Substitutions in a minibinder against the stress response protein NhaX

The target was the stress response protein NhaX from an unclassified Marinobacterium, possibly a single domain of it.

Target sequence: MLPAVNNILYASDINDGSRPAFRHAVKLAELYDAKLTYLHAVEKISDGAAAVLQNVIDRDELNELERSGSARLMEKVEQRIKAFCEDEVPEGSINPSDIATCVDQGTPWQVIIDTADKINADMIVMGVRTHATLQHMLLGSTSRKVMSHSVIPVLIVPLS

Starting binder, 85 residues: SDEEEEEELEEGESEEERQFRLGFRALKNFLTNQLYQPPDPGSKRLYRILKKIYRGLKKMFPEYMTEEHEEEIEDMLERLKELIQ

Modelled complex:
């Protein structure tokens, strides 16, 4: 029996370079007649990153940046994702209002895996920057950890 | 351990290179978050703080800040500048 694909999770850092990966996810959702969820993980700054930045900015400045990552940010990001889906999904494809949106804060790979489990995803779609660093980035970043922790297929779409 | 979930030194990476990677990633994340918010009275100050981070990372890590890194950040800063004007 061939596997069914009913729920596709698309995970993105939401910049213009990610559009090819989103378009692949939309096409797959169309072909499988599957539900599509658009996930964005709002990354919390690590203690190591904070230490580096504090060489350049003071603690009040860092606190101000961190406060800008509030619940309001997550709501606004969700609204922008919905608008993006309306603009980007071609006429005659899936209905963009049927694309579920999810915005969570945390470590990106963990948020991706946890969301995939929560929605019972059958596939994860995500983009990876630059072909020249493909082997390195697959081994040392969010995509590497998603691949090593996922129990479902992960489609990696190379981005230029 | 093989299963740890933390940010750590990558193979062949110096501590200085790791520090650049962490700082640059944080800068991109803050810029991305600001690009997805409507501007408010504090947005101009946040923009100035983000520019300060960029300039500082460039001075601290000239060996690791490539033209590709600079183009990416400068595009994001320019887009943010247009939103807050």
């Amino acid at each position: 029996m061939l596997p069914a694909v009913n729920n596709i999770l698309y995970a993105s850092d939401i910049n213009d370079g990610s559009r090819p990966a989103f378009r692949h996810a939309v096409k797959l959702a169309e072909l499988y007649d599957a539900k599509l969820t658009y996930l964005h993980a709002v990354e919390k700054i690590s203690d190591g990153a904070a230490a580096v930045l504090q060489n350049v900015i003071d603690r009040d400045e860092l606190n101000e940046l961190e406060r800008s990552g509030s619940a309001r940010l997550m709501e606004k990001v969700e609204q922008r994702i919905k608008a993006f889906c309306e603009d980007e999904v071609p006429e005659g494809s899936i209905n963009p209002s049927d694309i579920a949106t999810c915005v969570d804060q945390g470590t990106p790979w963990q948020v991706i895996i946890d969301t995939a489990d929560k929605i019972n995803a059958d596939m994860i779609v995500m983009g990876v920057r630059t072909h020249a660093t493909l082997q390195h980035m697959l081994l040392g970043s969010t995509s590497r950890k998603v691949m090593s922790h996922s129990v479902i297929p992960v489609l990696i779409v190379p981005l230029s | 351990s093989d299963e740890e979930e933390e940010e750590e030194l990558e193979e062949g990476e110096s501590e200085e290179e790791r520090q650049f990677r962490l700082g640059f990633r944080a800068l991109k994340n803050f810029l991305t978050n600001q690009l997805y918010q409507p501007p408010d009275p504090g947005s101009k100050r946040l923009y100035r703080i983000l520019k300060k981070i960029y300039r500082g990372l460039k001075k601290m890590f000239p060996e690791y800040m490539t033209e590709e890194h600079e183009e990416e950040i400068e595009d994001m800063l320019e887009r943010l500048k247009e939103l807050i004007q």

The site was largely helical, with nonpolar target residues such as I45, V52, L53, L65 and L73 alongside the charged E43, E61 and E64. The starting binder met it mainly through its second and third helices. All structures and binding changes below were computed, not observed. Each mutant was compared with the incumbent, the best design up to that point.

1. A26G, N29I and Y36L altered helix 2. A26 had touched target I45 and N29 had grazed target E43, while Y36 contacted target I14, V77 and R80. The mutant was a better predicted binder and became the incumbent. I29 lay against target E43, K44 and I45, and L36 against V77. The added packing may have helped, although no substitution was tested alone.

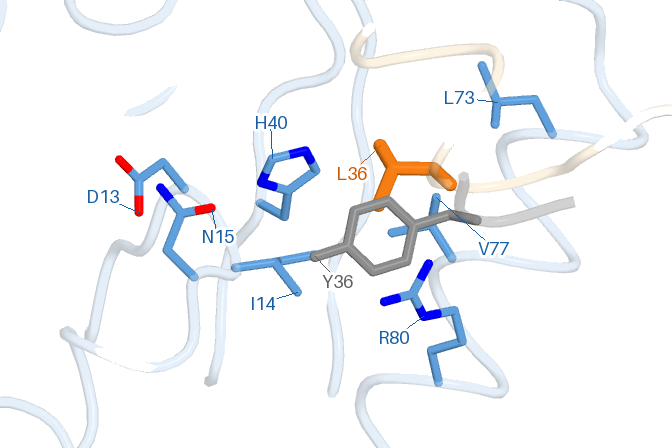
Y36L near target I14, V77 and R80, with the old side chain gray, the new one orange and target residues blue. These views use one predicted model apiece and draw its polar contacts as dashes; the text follows the consensus of the predictions, so the two can differ.

2. I29V, F30H, L35F and L57M came next. I29 had packed against target residues 43–45 and F30 against target I45, L53, L62, L65 and E66; L35 grazed target R80, and L57 touched target L53. The set was predicted to be harmless, leaving the incumbent in place. H30 retained target I45, L65 and E66, suggesting that a smaller aromatic ring could serve.

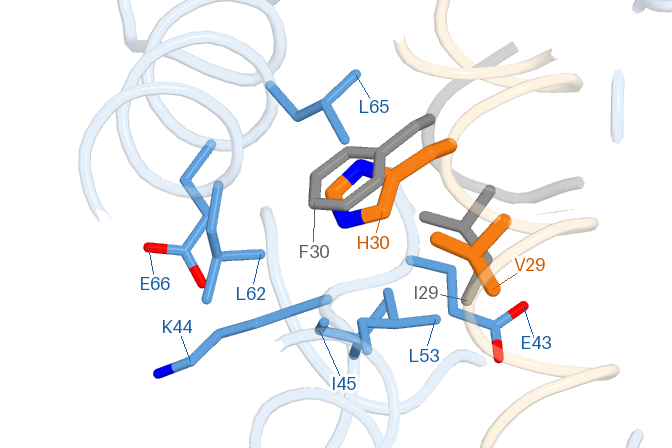
F30H and I29V with target E43, I45, L53 and L65.

3. G23L, F30W and K52G replaced a glycine close to target V52 and L53, the widely contacting phenylalanine, and a lysine paired with target E61. They were predicted to destabilize the complex severely. No reliable pose emerged, so crowding by the larger side chains and loss of the salt bridge remained conjectures.

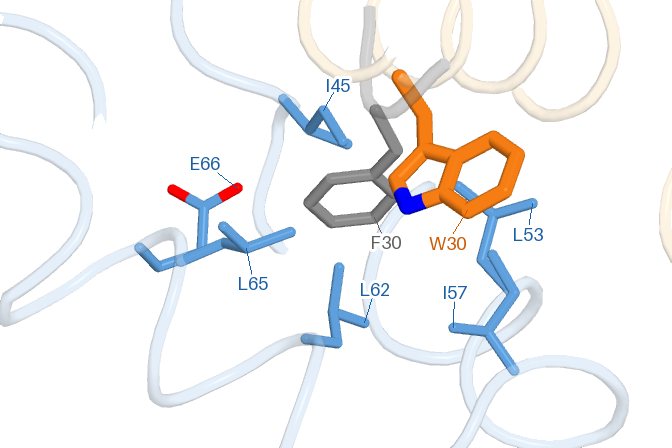
F30W among target I45, L53, L62 and L65.

4. E7N, G26F, I53V and G56I spanned three helices. E7 had hydrogen-bonded to target S46, D47 and G48, and I53 touched target I57; the glycines made only glancing contact. This was a far poorer predicted binder. N7 bonded only to target S46. F26 pushed in among target I45, A49, L53 and L65, while binder F30 lost target L53 and L62, suggesting that the new ring crowded it out.

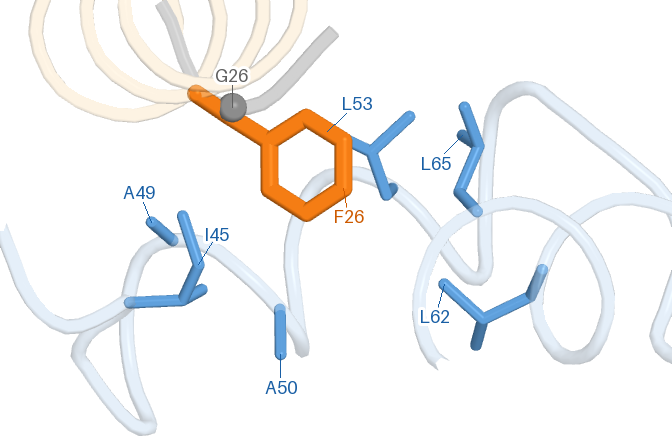
G26F beside target I45, A49, L53 and L65.

5. E7Y, Q19M, L27F and G56N changed the glutamate bonded to target residues 46–48, a glutamine on target V52, and two residues with marginal contacts. Predicted binding was essentially unchanged, and none was kept. Y7 still bonded to the backbone of target D47 and G48, and M19 still touched V52, which may explain the tolerance.

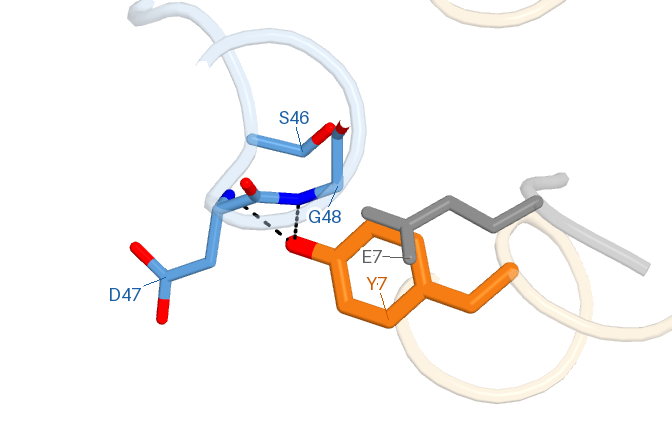
E7Y with target S46, D47 and G48.

6. E3N, E7D, N33H and G42R were combined. E3 had sat near the like-charged target D47, E7 bonded to target residues 46–48, N33 contacted target E43 and L73, and G42 had no stable partner. The combination was predicted to stabilize the complex and became the incumbent. N3 hydrogen-bonded to target T107 and the K44 backbone, D7 held S46 and G48, and H33 added G69. Reduced repulsion and wider packing plausibly contributed, despite R42 approaching the positive target R67.

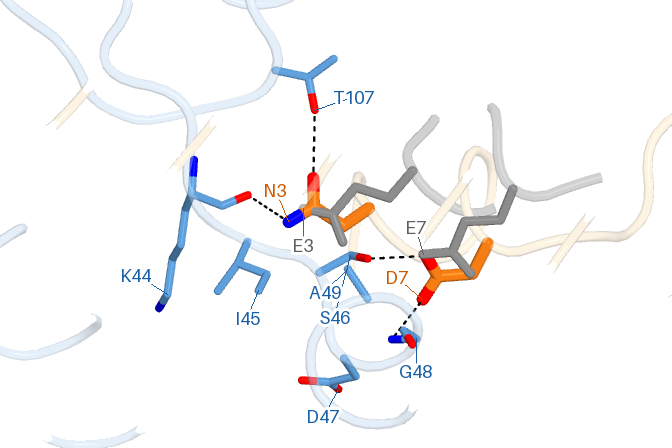
E7D and E3N near target K44, S46, D47, G48 and T107.

7. F30L, H33N, Q37A and M60L removed the rings lying on target L65 and L73, a glutamine bonded to the target S68 backbone, and a methionine on target N55 and V56. The changes were predicted to be harmful. L30 reached only target I45 and L65, N33 lost its packing, and A37 could not make the side-chain bond. The thinner interface probably accounted for the decline.

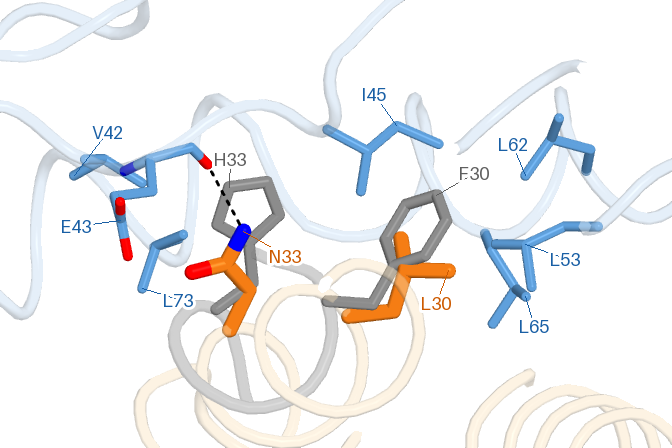
F30L and H33N with target E43, I45, L65 and L73.

8. N3M, D7E, I53V and F61W replaced hydrogen-bonding partners of target T107 and S46, an isoleucine on target L53, V56 and I57, and a phenylalanine on target V52. Predicted binding held level, so the incumbent stayed. M3 lost both hydrogen bonds, E7 gained one to the target D47 backbone, and V53 kept only target I57. The bonds made by N3 therefore seemed dispensable or compensated.

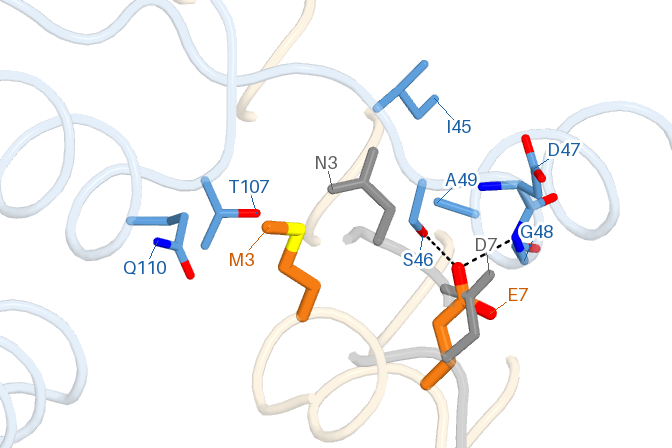
D7E and N3M near target S46, D47, G48 and T107.

9. D2N, G26Y and L36Y altered an aspartate grazing target T107, the glycine facing target I45, and the leucine on target I14 and V77. A poorer predicted binder resulted. Y26 and Y36 formed hydrogen bonds to target E43 and N15, respectively, but the pose shifted and binder H33 lost its backbone bond to E43. The rings may have been too bulky for the original fit.

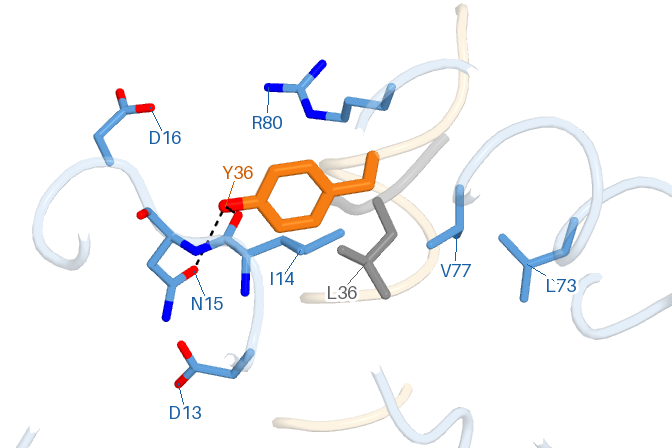
L36Y near target I14, N15, V77 and R80.

10. Before L22E, R25E, L36F and Q37K, L22 had covered target G48 and A49, and R25 paired with target E43. L36 touched target I14 and V77, and Q37 bonded to target S68. The mutant was predicted to destabilize the complex. The salt bridge and the Q37 bond disappeared, and F36 exchanged target I14 for L73, K76 and R80. Two new carboxylates near an acidic stretch of the target were probably also unfavorable.

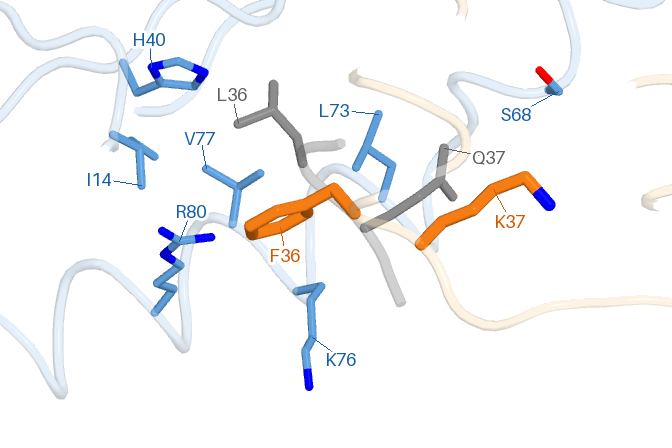
L36F and Q37K with target I14, S68, L73, V77 and R80.

11. Q19Y, Q34L, I53Q and F61W affected two residues on target V52, a glutamine bonded to target S68, and the isoleucine on target L53, V56 and I57. Together they were predicted to be very harmful. L34 touched target L65 but lost the bond, Q53 retained only target L53, and W61 lost contact. Likely causes included the missing bond and a polar amide on a nonpolar patch.

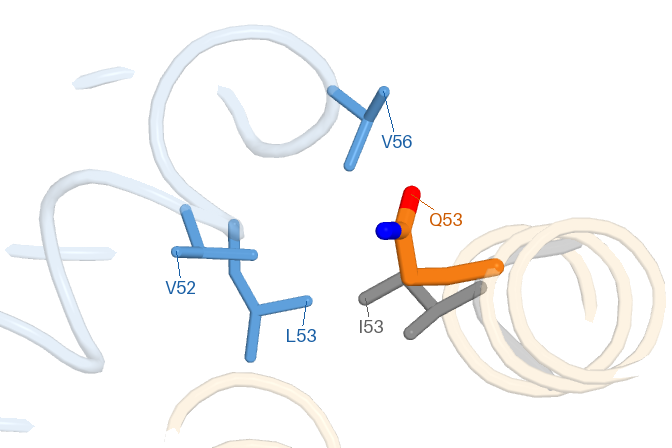
I53Q with target V52, L53 and V56, the old binder overlaid on the new pose.

12. H33N, Q34M and L36H replaced residues contacting target E43, G69 and L73 (H33), S68 (Q34), and I14 and V77 (L36). The mutant was a poorer predicted binder. N33 lost target G69, M34 had no stable partner, and H36 moved to target H40. Both a hydrogen bond and nonpolar packing had gone, and either could have mattered.

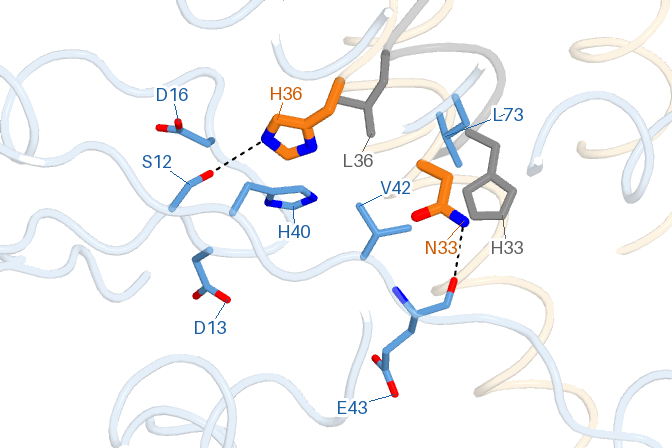
L36H and H33N near target H40, E43 and L73.

13. Q34K, I53F and M60R changed the partner of target S68 and two nonpolar residues sharing target V56. Destabilization of the complex was predicted. K34 only brushed target S68, binder Q37 lost its bond there too, and neither F53 nor R60 retained target V56. The longer or bulkier replacements apparently fitted less closely.

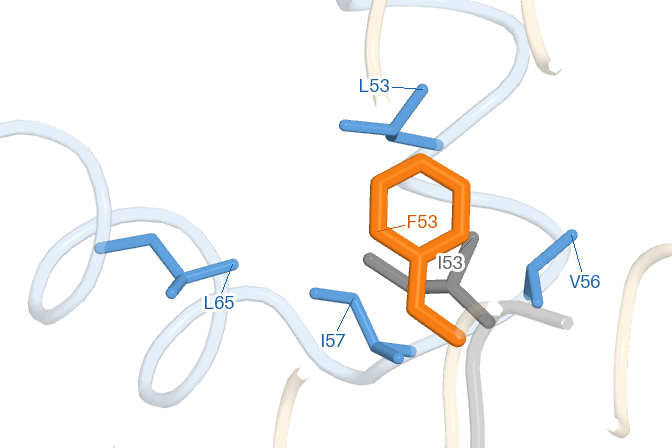
I53F with target L53, V56 and I57.

14. L22I, I29L, F30K and Q34N altered helix 2 residues touching target G48 and A49, E43, the pocket around L53 and L65, and S68, respectively. These were predicted to be harmful. L29 gained packing, but K30 reached only target I45 and L65, and N34 made no bond. Lysine probably suited the nonpolar pocket poorly, and asparagine may have been too short.

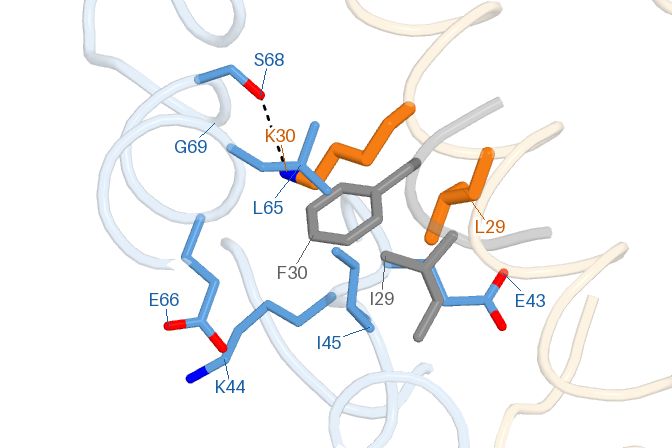
F30K and I29L with target E43, K44, I45 and L65.

15. D2S, R42N, R45T and L46F replaced a peripheral aspartate, the arginine near target R67, an arginine paired with target E64, and a leucine on target E64 and L65. The predicted effect was neutral, and the incumbent stood. S2, N42 and T45 had no stable contacts, while F46 added target S68. The salt bridge was either minor or offset by added packing and relieved repulsion.

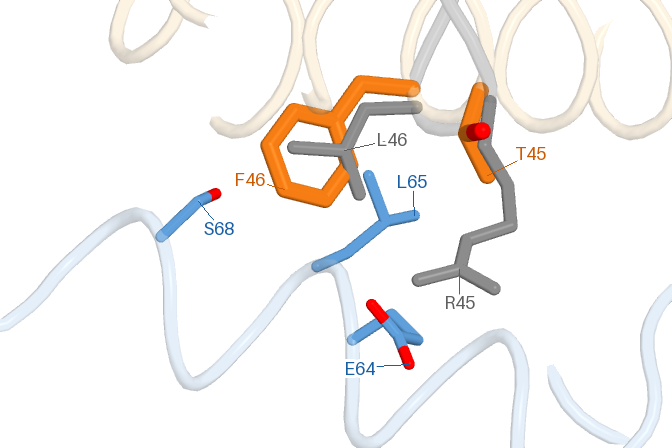
L46F and R45T with target E64, L65 and S68.

16. R25K, F30N, R45K and I49Q changed the arginines paired with target E43 and E64, the pocket phenylalanine, and an isoleucine on target I57, E61, E64 and L65. The outcome was a poorer predicted binder. Both salt bridges survived, but N30 scarcely met the pocket and Q49 lost target I57 and L65, pointing to lost nonpolar packing.

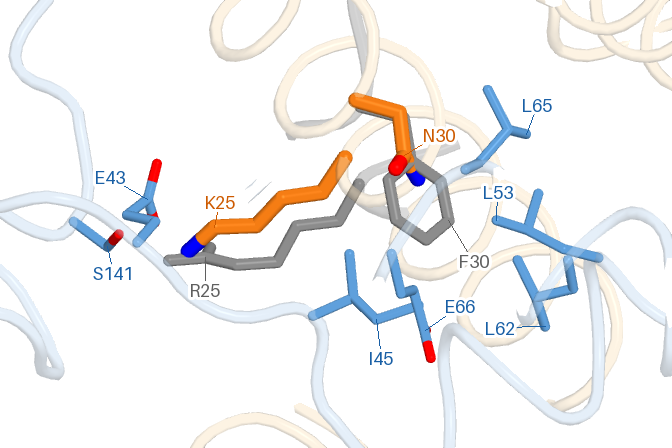
F30N and R25K with target E43, I45, L53 and L65.

The best design overall was mutant 6, a better predicted binder than the start, with a confidently modelled interface. It carried E3N, E7D, A26G, N29I, N33H, Y36L and G42R.

Final binder: SDNEEEDELEEGESEEERQFRLGFRGLKIFLTHQLLQPPDPRSKRLYRILKKIYRGLKKMFPEYMTEEHEEEIEDMLERLKELIQ

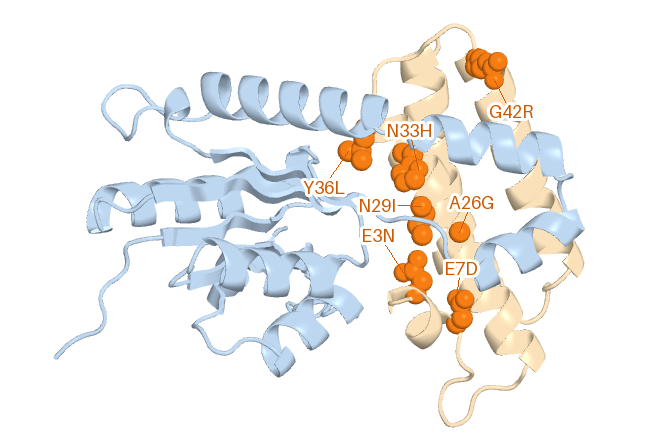
The final complex, with the target pale blue, the binder pale orange and side chains differing from the start as orange spheres.

Because substitutions always came in groups, preferences at single positions were inferences. The predictions favored a nonpolar core in which binder F30 filled the pocket of target I45, L53, L62 and L65, with aliphatic residues at binder positions 49 and 53 covering target I57 and its neighbors. Histidine was tolerated at 30, whereas mutants with leucine, lysine, asparagine or tryptophan there fared worse.

Around that core, the predictions favored a small residue at binder position 26, a branched aliphatic one at 29, histidine at 33, leucine at 36, and glutamines at 34 and 37 bonding to target S68. They also favored positive residues at 25 and 52, opposite target E43 and E61, and an uncharged one at 3. They disfavored aromatic rings at 26 and 36, acidic residues at 22 and 25, and polar amides at 49 and 53.